Researcher: An arginine stands out from a helical face of valine, leucine and threonine on our target, an NT5C-type 5' nucleotidase from Thermoanaerobacterium.

The target sequence is: MINIMYFSGKVKDLRKFTNILTNVKGKLICCDIDNTLADVNTQLKKAGYDISKYPNPVLDQDFWTSYEALQMFIKAQKIKNTCKILDVLEELGADIFFATSRDIKLKQLTRKWIDKQGIWNFHEIYFTVSKHILEADVYVEDDPEQISKLLSLGKPVLIPSWQYNQGFDNENAIYFNI

The starting minibinder, 77 residues long, is: HFSKAKIKKFKKIILEELTKAMQQFYVDLDKLQESLGRPLSDEEIMALLAVRLAGTVKQIAKNLGITEQDVYDILAT

The two are predicted to dock like this:
Amino acid sequence: MINIMYFSGKVKDLRKFTNILTNVKGKLICCDIDNTLADVNTQLKKAGYDISKYPNPVLDQDFWTSYEALQMFIKAQKIKNTCKILDVLEELGADIFFATSRDIKLKQLTRKWIDKQGIWNFHEIYFTVSKHILEADVYVEDDPEQISKLLSLGKPVLIPSWQYNQGFDNENAIYFNI
Amino acid sequence: HFSKAKIKKFKKIILEELTKAMQQFYVDLDKLQESLGRPLSDEEIMALLAVRLAGTVKQIAKNLGITEQDVYDILAT
């Protein structure tokens, strides 16, 4: 069935998404990886970490460079609804790019993971903490700090609904279900 | 069974037509709510949208010379 019917359940978000679809040809889409494309949160939850709040101070730089975190990146499954959204955008003429704040040392692991998930319709992966400098037309992002920055710049943001990123009441904030 | 190239061509056409139908649906919805003097609930709106999109799929299938099931199958690729 039509993926648009599945991923919102709220008319306001579906209407906003429809507006993006009508003007997406030739546009650049910047999509985050962790908890936007890759479901790392489910791996965190299985290991007993609290995923209800952002930031979680136990999930610091030492954690994200640990062997435990590496195994979570490897085991994470793609977020199907994000992939469906990207597929629709690409079919309507958008160019898809990924951007991640993962350490650049994880470049090969990240590319292998994307290949394993069967994700092919994208141009490149950028390893950067400053995603807004890529000057994309539309962003797909879960991180509240990044969402807030992008919305302040007037950028449309498609937001996978996590407990920690609720509450952005903005014409450019578009929630979709995971 | 369609070739990969034909599936991609049809998928683009189908998505473009569904997007147009959704845009027109929201125009018609605004007029309906104004005429009624009240907003519809999200459940009422989604039911009306489902009917509109089903009718659009039927028209797309006719215009492309394929079945309605073919349209749904192509969208699922």

How do they meet?

Modeller: The structures, and every verdict on whether a change strengthens, weakens or maintains binding, come from computation rather than measurement. That arginine is target R15, which pairs with binder D30 and lies against binder Y26. Along the same first helix, binder M22, T19 and L15 cover a stretch from target L14 to L92. The second helix brings D42, I45 and M46 to target V11. Each candidate is compared with the incumbent, the best design so far.

Researcher: What does Q23M+D30Y do in the binder's first helix?

Modeller: That candidate is expected to be a much weaker binder. Q23 rests on target T22 and D30 forms the salt bridge to target R15, but with both replaced the binder has no reliable placement. Losing the charge pair is a plausible cause, though this candidate cannot separate the substitutions.

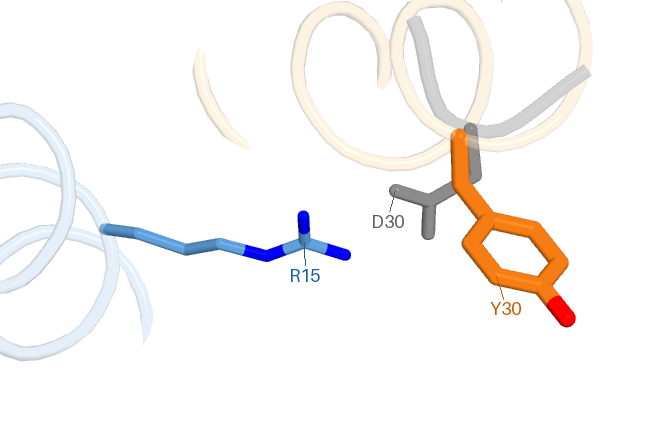
D30Y is overlaid on the earlier pose beside target R15, with the old side chain gray, the new one orange and the target blue. Here and below, any dashes link polar atoms that lie close in one sampled model; a bond that most other predictions lack is treated as absent in the text.

Researcher: And M22I, midway along that helix?

Modeller: It is expected to be a weaker binder. Methionine reaches target L14 and T18, whereas isoleucine keeps only T18. Binder K11 also leaves target E91, and binder D42 leaves target V11. The shorter, branched side chain probably cannot span the same surface.

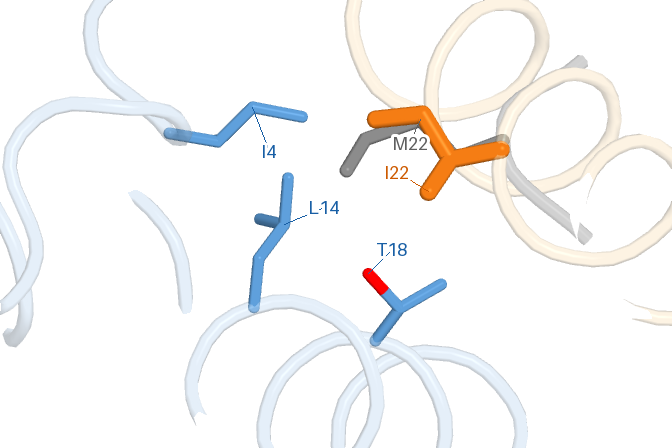
M22I is shown with target I4, L14 and T18.

Researcher: What about D30Y alone?

Modeller: A much weaker binder is expected, with no dependable pose. Tyrosine is bulky and neutral, so it cannot replace aspartate's charge pairing with target R15. This substitution is enough to do the damage without Q23M, whose own effect stays unknown.

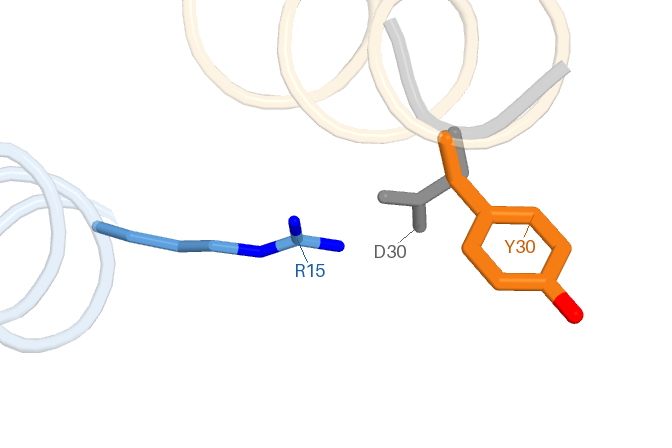
D30Y is laid onto the earlier pose next to target R15.

Researcher: How does Y26V+D42E fare, with a substitution in each of the first two helices?

Modeller: It is expected to be a much weaker binder. Y26 lies across target R15 and T18, while valine meets L14 and R15. E42 still touches target V11 but lacks the aspartate's hydrogen bond to its backbone. Nearby, binder M22 trades target L14 and T18 for L21, and binder F25 gains target L14 as M46 loses it. This suggests a poorer overall fit, which either substitution might cause.

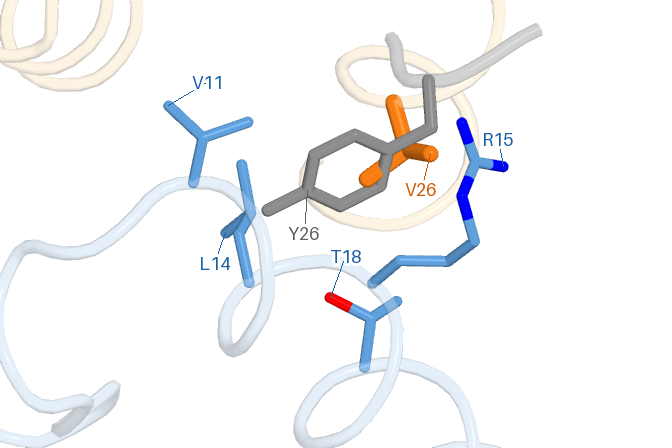
Y26V appears among target V11, L14, R15 and T18.

Researcher: Suppose the substitutions are Y26D+D30Q.

Modeller: Then the design is expected to be a much weaker binder, and its position on the target becomes uncertain. The ring covering target R15 and T18 is gone, as is the charge at binder position 30. An acid one helical turn away apparently cannot make up for them.

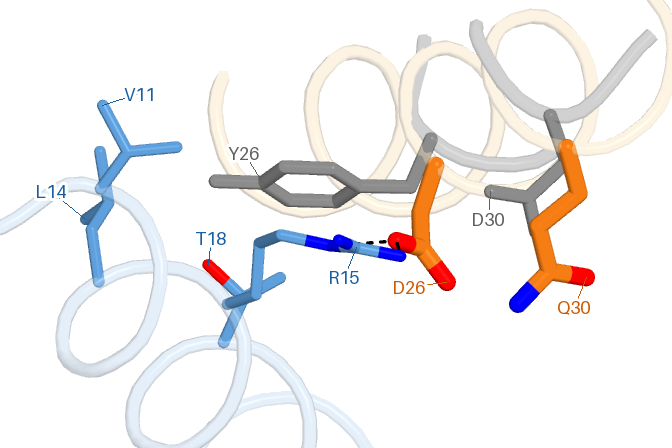
Y26D+D30Q is drawn with target V11, L14, R15 and T18.

Researcher: What comes of K8Y+T19Q, earlier in the first helix?

Modeller: This pair is expected to give a much weaker binder. K8 forms salt bridges with target E90 and E91, whereas tyrosine only grazes E91. Q19 keeps threonine's packing against target L21 and T22 and adds a hydrogen bond to T22. However, binder K11 loses its salt bridge to target D87, and D42 its hydrogen bond to target V11. The losses seem to outweigh the new bond.

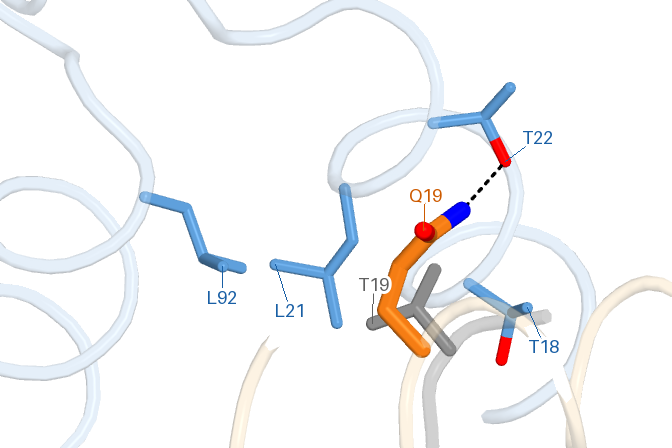
T19Q is shown beside target T18, L21, T22 and L92.

Researcher: And L15Q+M22H+Y72L?

Modeller: That is expected to be a much weaker binder, without a credible docked arrangement. In the incumbent, L15 sits against target V88, E91 and L92, M22 against target L14 and T18, and Y72, in the third helix, against target M1. Glutamine and histidine bring polar groups to largely greasy surfaces, where burial is probably costly, but no single substitution can be blamed.

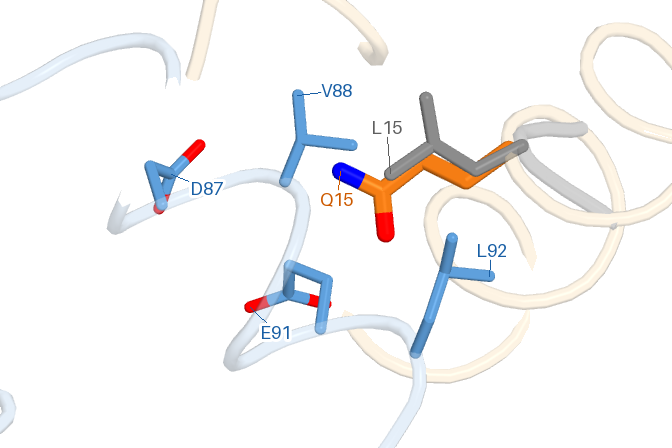
L15Q is superimposed on the earlier pose with target D87, V88, E91 and L92.

Researcher: How does T19E+Y72M compare?

Modeller: It too is expected to be a much weaker binder. No trustworthy pose emerges to show what becomes of T19's contacts with target L21 and T22, or Y72's with target M1. A charge pressed against leucine could be unfavorable, although Y72M may also contribute.

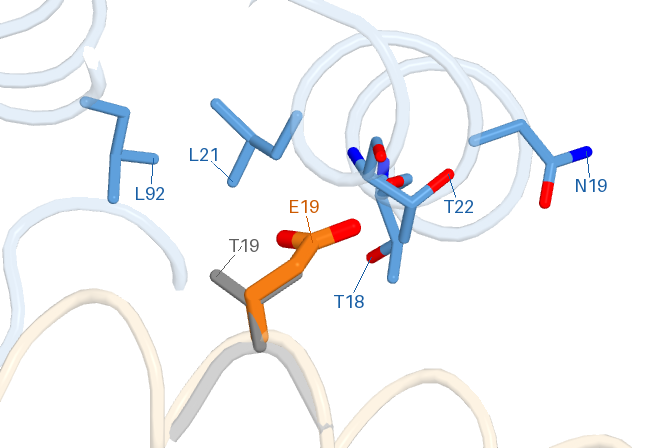
T19E is laid onto the earlier pose near target T18, N19, L21, T22 and L92.

Researcher: What does T19Q do by itself?

Modeller: A weaker binder is expected. Glutamine keeps target L21 and exchanges packing on target T22 for a hydrogen bond, while binder D42 loses its bond to the target V11 backbone. A new hydrogen bond need not help, since its partners must give up water to form it. The setback is smaller than with K8Y+T19Q, suggesting that K8Y adds harm there.

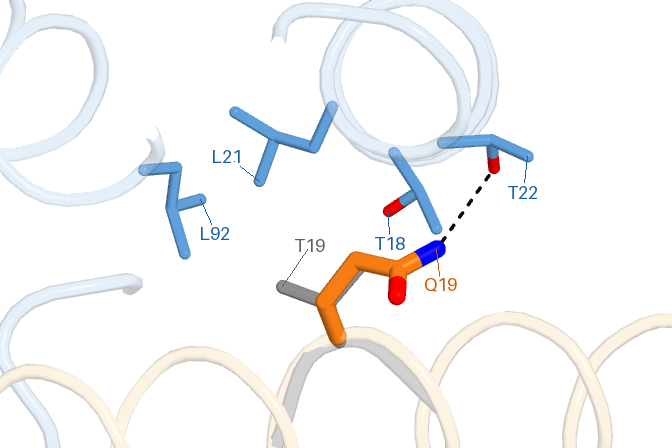
T19Q appears with target T18, L21, T22 and L92.

Researcher: What about Q23A+A47G, in the first and second helices?

Modeller: This candidate is expected to be a stronger binder, and it replaces the starting design as the incumbent. Where glutamine leans on target T22, alanine just brushes T18 and T22. Position 47 has no persistent target contact before or after, and binder Y72 loses target M1. Trimming a flexible polar side chain might let the helices settle together, but the contacts do not explain the gain or assign it to either substitution.

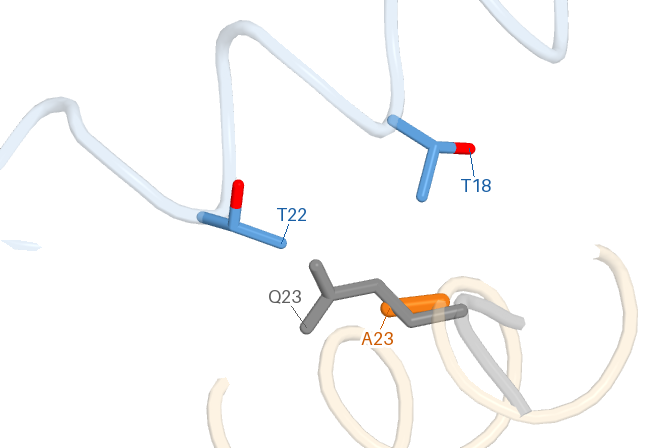
Q23A is shown facing target T18 and T22.

Researcher: With those carried forward, what does Y26F do?

Modeller: It is expected to be a stronger binder and becomes the incumbent. Phenylalanine keeps the ring against target R15 and T18 and also reaches L14. Only the hydroxyl is removed, so a less polar ring seems to suit this patch, which includes the hydrocarbon stem of the arginine.

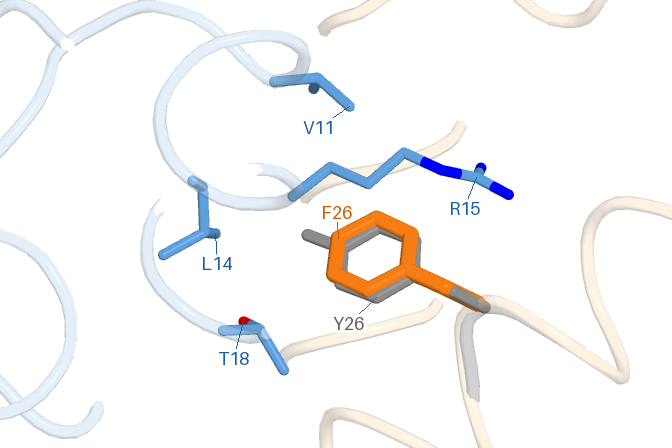
Y26F is drawn among target V11, L14, R15 and T18.

Researcher: And I45Y in the second helix?

Modeller: The result is expected to be a much weaker binder, with no well-defined placement. Isoleucine makes a compact hydrophobic contact with target V11. Tyrosine may simply be too large for that space.

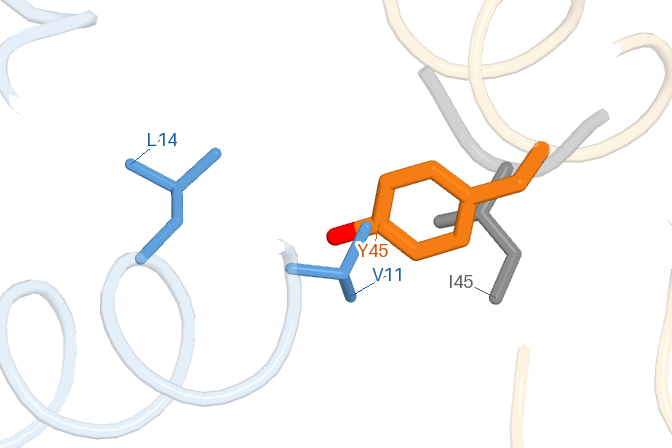
I45Y is overlaid on the earlier pose beside target V11 and L14.

Researcher: How about L15F+F26K?

Modeller: That combination is expected to be a much weaker binder, and it cannot be docked with confidence. Phenylalanine may crowd leucine's place against target V88, E91 and L92. Lysine removes the ring from target L14, R15 and T18 and puts a positive charge near the arginine. Either could be responsible.

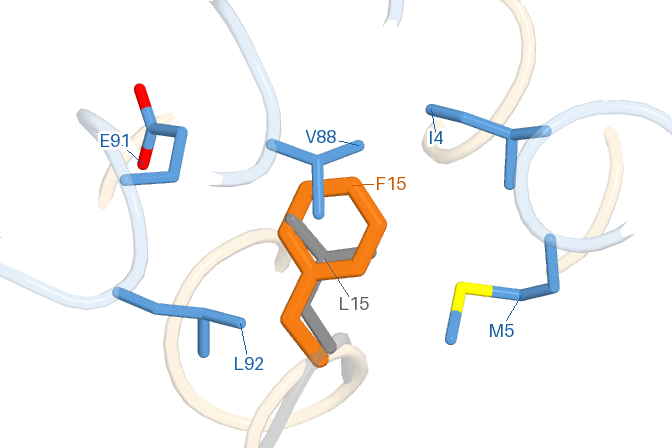
L15F is laid onto the earlier pose with target I4, M5, V88, E91 and L92.

Researcher: What happens with T19H+D30E?

Modeller: A much weaker binder is expected, again with an unresolved pose. Histidine is bulkier than the threonine against target L21 and T22. Glutamate keeps the charge that pairs with target R15 but holds it farther out. Since D30E is not isolated, whether the longer acid is tolerated remains open.

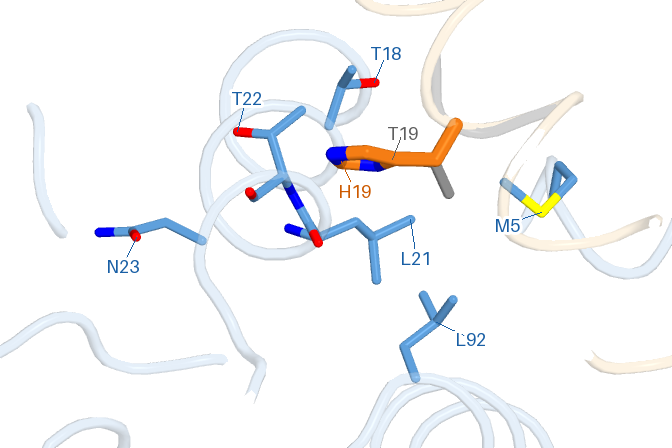
T19H is superimposed on the earlier pose near target residues including T18, L21, T22 and L92.

Researcher: And F25T+A50N+N63D, across the first two helices?

Modeller: This is expected to be a stronger binder, and all three substitutions join the incumbent. Positions 25 and 63 have no lasting target contact in either form, and position 50 shifts a glancing touch from target M1 to I4. Elsewhere, binder K11, L15 and M46 gain target Y6, M5 and I4, respectively. Meanwhile, binder L15 loses target V88, M22 loses target L14, and D42 loses its hydrogen bond to target V11. Closer engagement of the target's N-terminal loop may explain the gain, but no one substitution earns the credit.

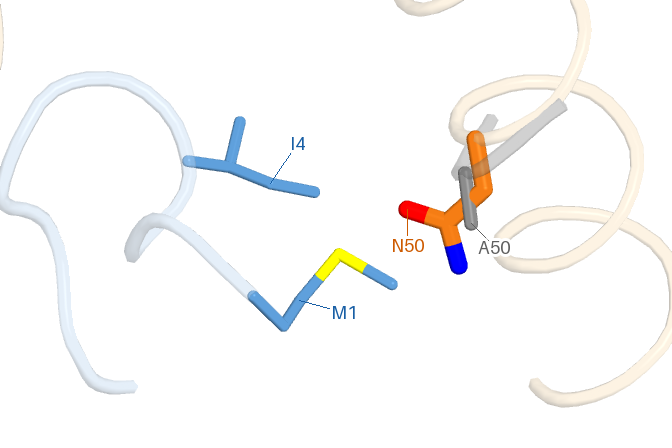
A50N is shown with target M1 and I4.

Researcher: What does F26D do on that background?

Modeller: It is expected to make a much weaker binder. Aspartate forms a salt bridge with target R15 but gives up the ring's packing over L14, R15 and T18. Binder L15 regains target V88, without rescuing the design. Covering this patch appears to matter more than giving the arginine another acidic partner.

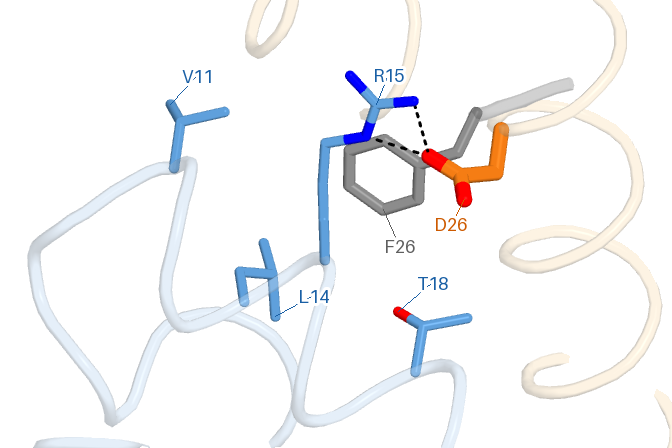
F26D appears beside target V11, L14, R15 and T18.

Researcher: How does E16R+F26M+I45Q fare?

Modeller: It is expected to be a weaker binder. E16, in the first helix, rests on target L92, which arginine hardly reaches. M26 keeps target L14 and R15 but misses T18, while Q45 keeps target V11 and adds a hydrogen bond to R15. Binder L15 and M22 recover target V88 and L14, respectively. At the loop, though, L15 loses target M5, and target Y6 loses both its packing with binder K11 and its hydrogen bond with the binder L75 backbone. Those losses may dominate, but the substitutions' separate effects are unknown.

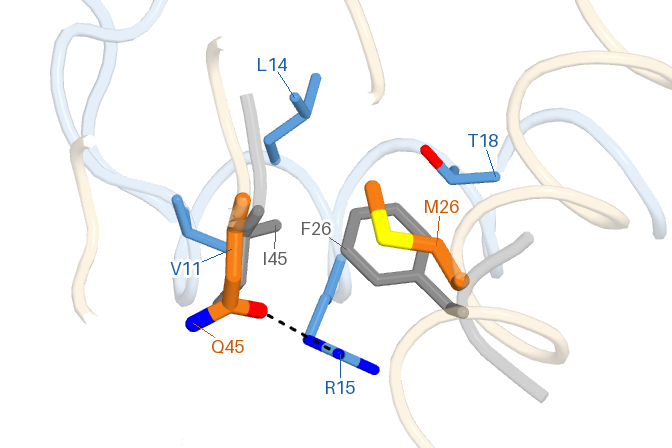
F26M+I45Q is drawn with target V11, L14, R15 and T18.

Researcher: Which design is best overall?

Modeller: The one carrying Q23A+F25T+Y26F+A47G+A50N+N63D. It is expected to be a much stronger binder than the start, and its interface is predicted with confidence.

Its sequence is: HFSKAKIKKFKKIILEELTKAMAQTFVDLDKLQESLGRPLSDEEIMGLLNVRLAGTVKQIAKDLGITEQDVYDILAT

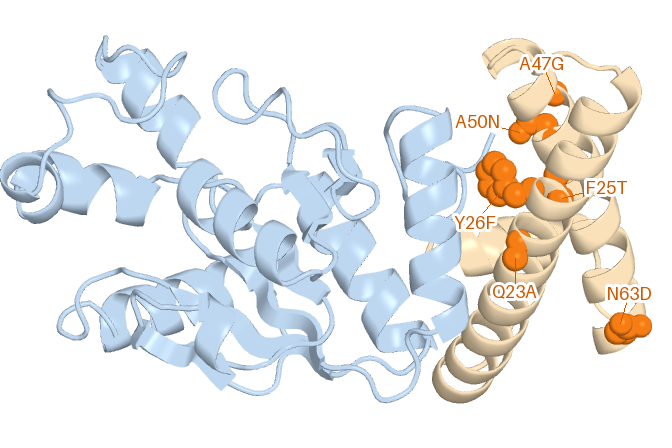
The final complex is shown with the target pale blue, the binder pale orange and the side chains that differ from the start as orange spheres.

Researcher: So what does this target want from a binder?

Modeller: The predictions favor meeting target R15 with an aspartate at binder position 30 and a phenylalanine at 26, whose ring also covers target L14 and T18. Along that helix, they favor a long, flexible methionine at 22 against target M5 and T18, and a compact threonine at 19 against target L21 and T22. Leucine at 15, facing target M5, E91 and L92, and a small alanine at 23 also belong to the favored design, though their evidence comes from combined substitutions.

On the second helix, a modest aliphatic side chain at 45 suits target V11, flanked by binder D42 and M46. The target's N-terminal loop takes mostly hydrophobic partners: binder M46 and L53 on target I4, binder L18 on target M5, and binder L75 on target I2, with a backbone hydrogen bond to Y6.

The predictions argue against tyrosine at 30 or 45, isoleucine at 22, larger polar residues at 19, and trading the ring at 26 for a charge, even one that makes a salt bridge.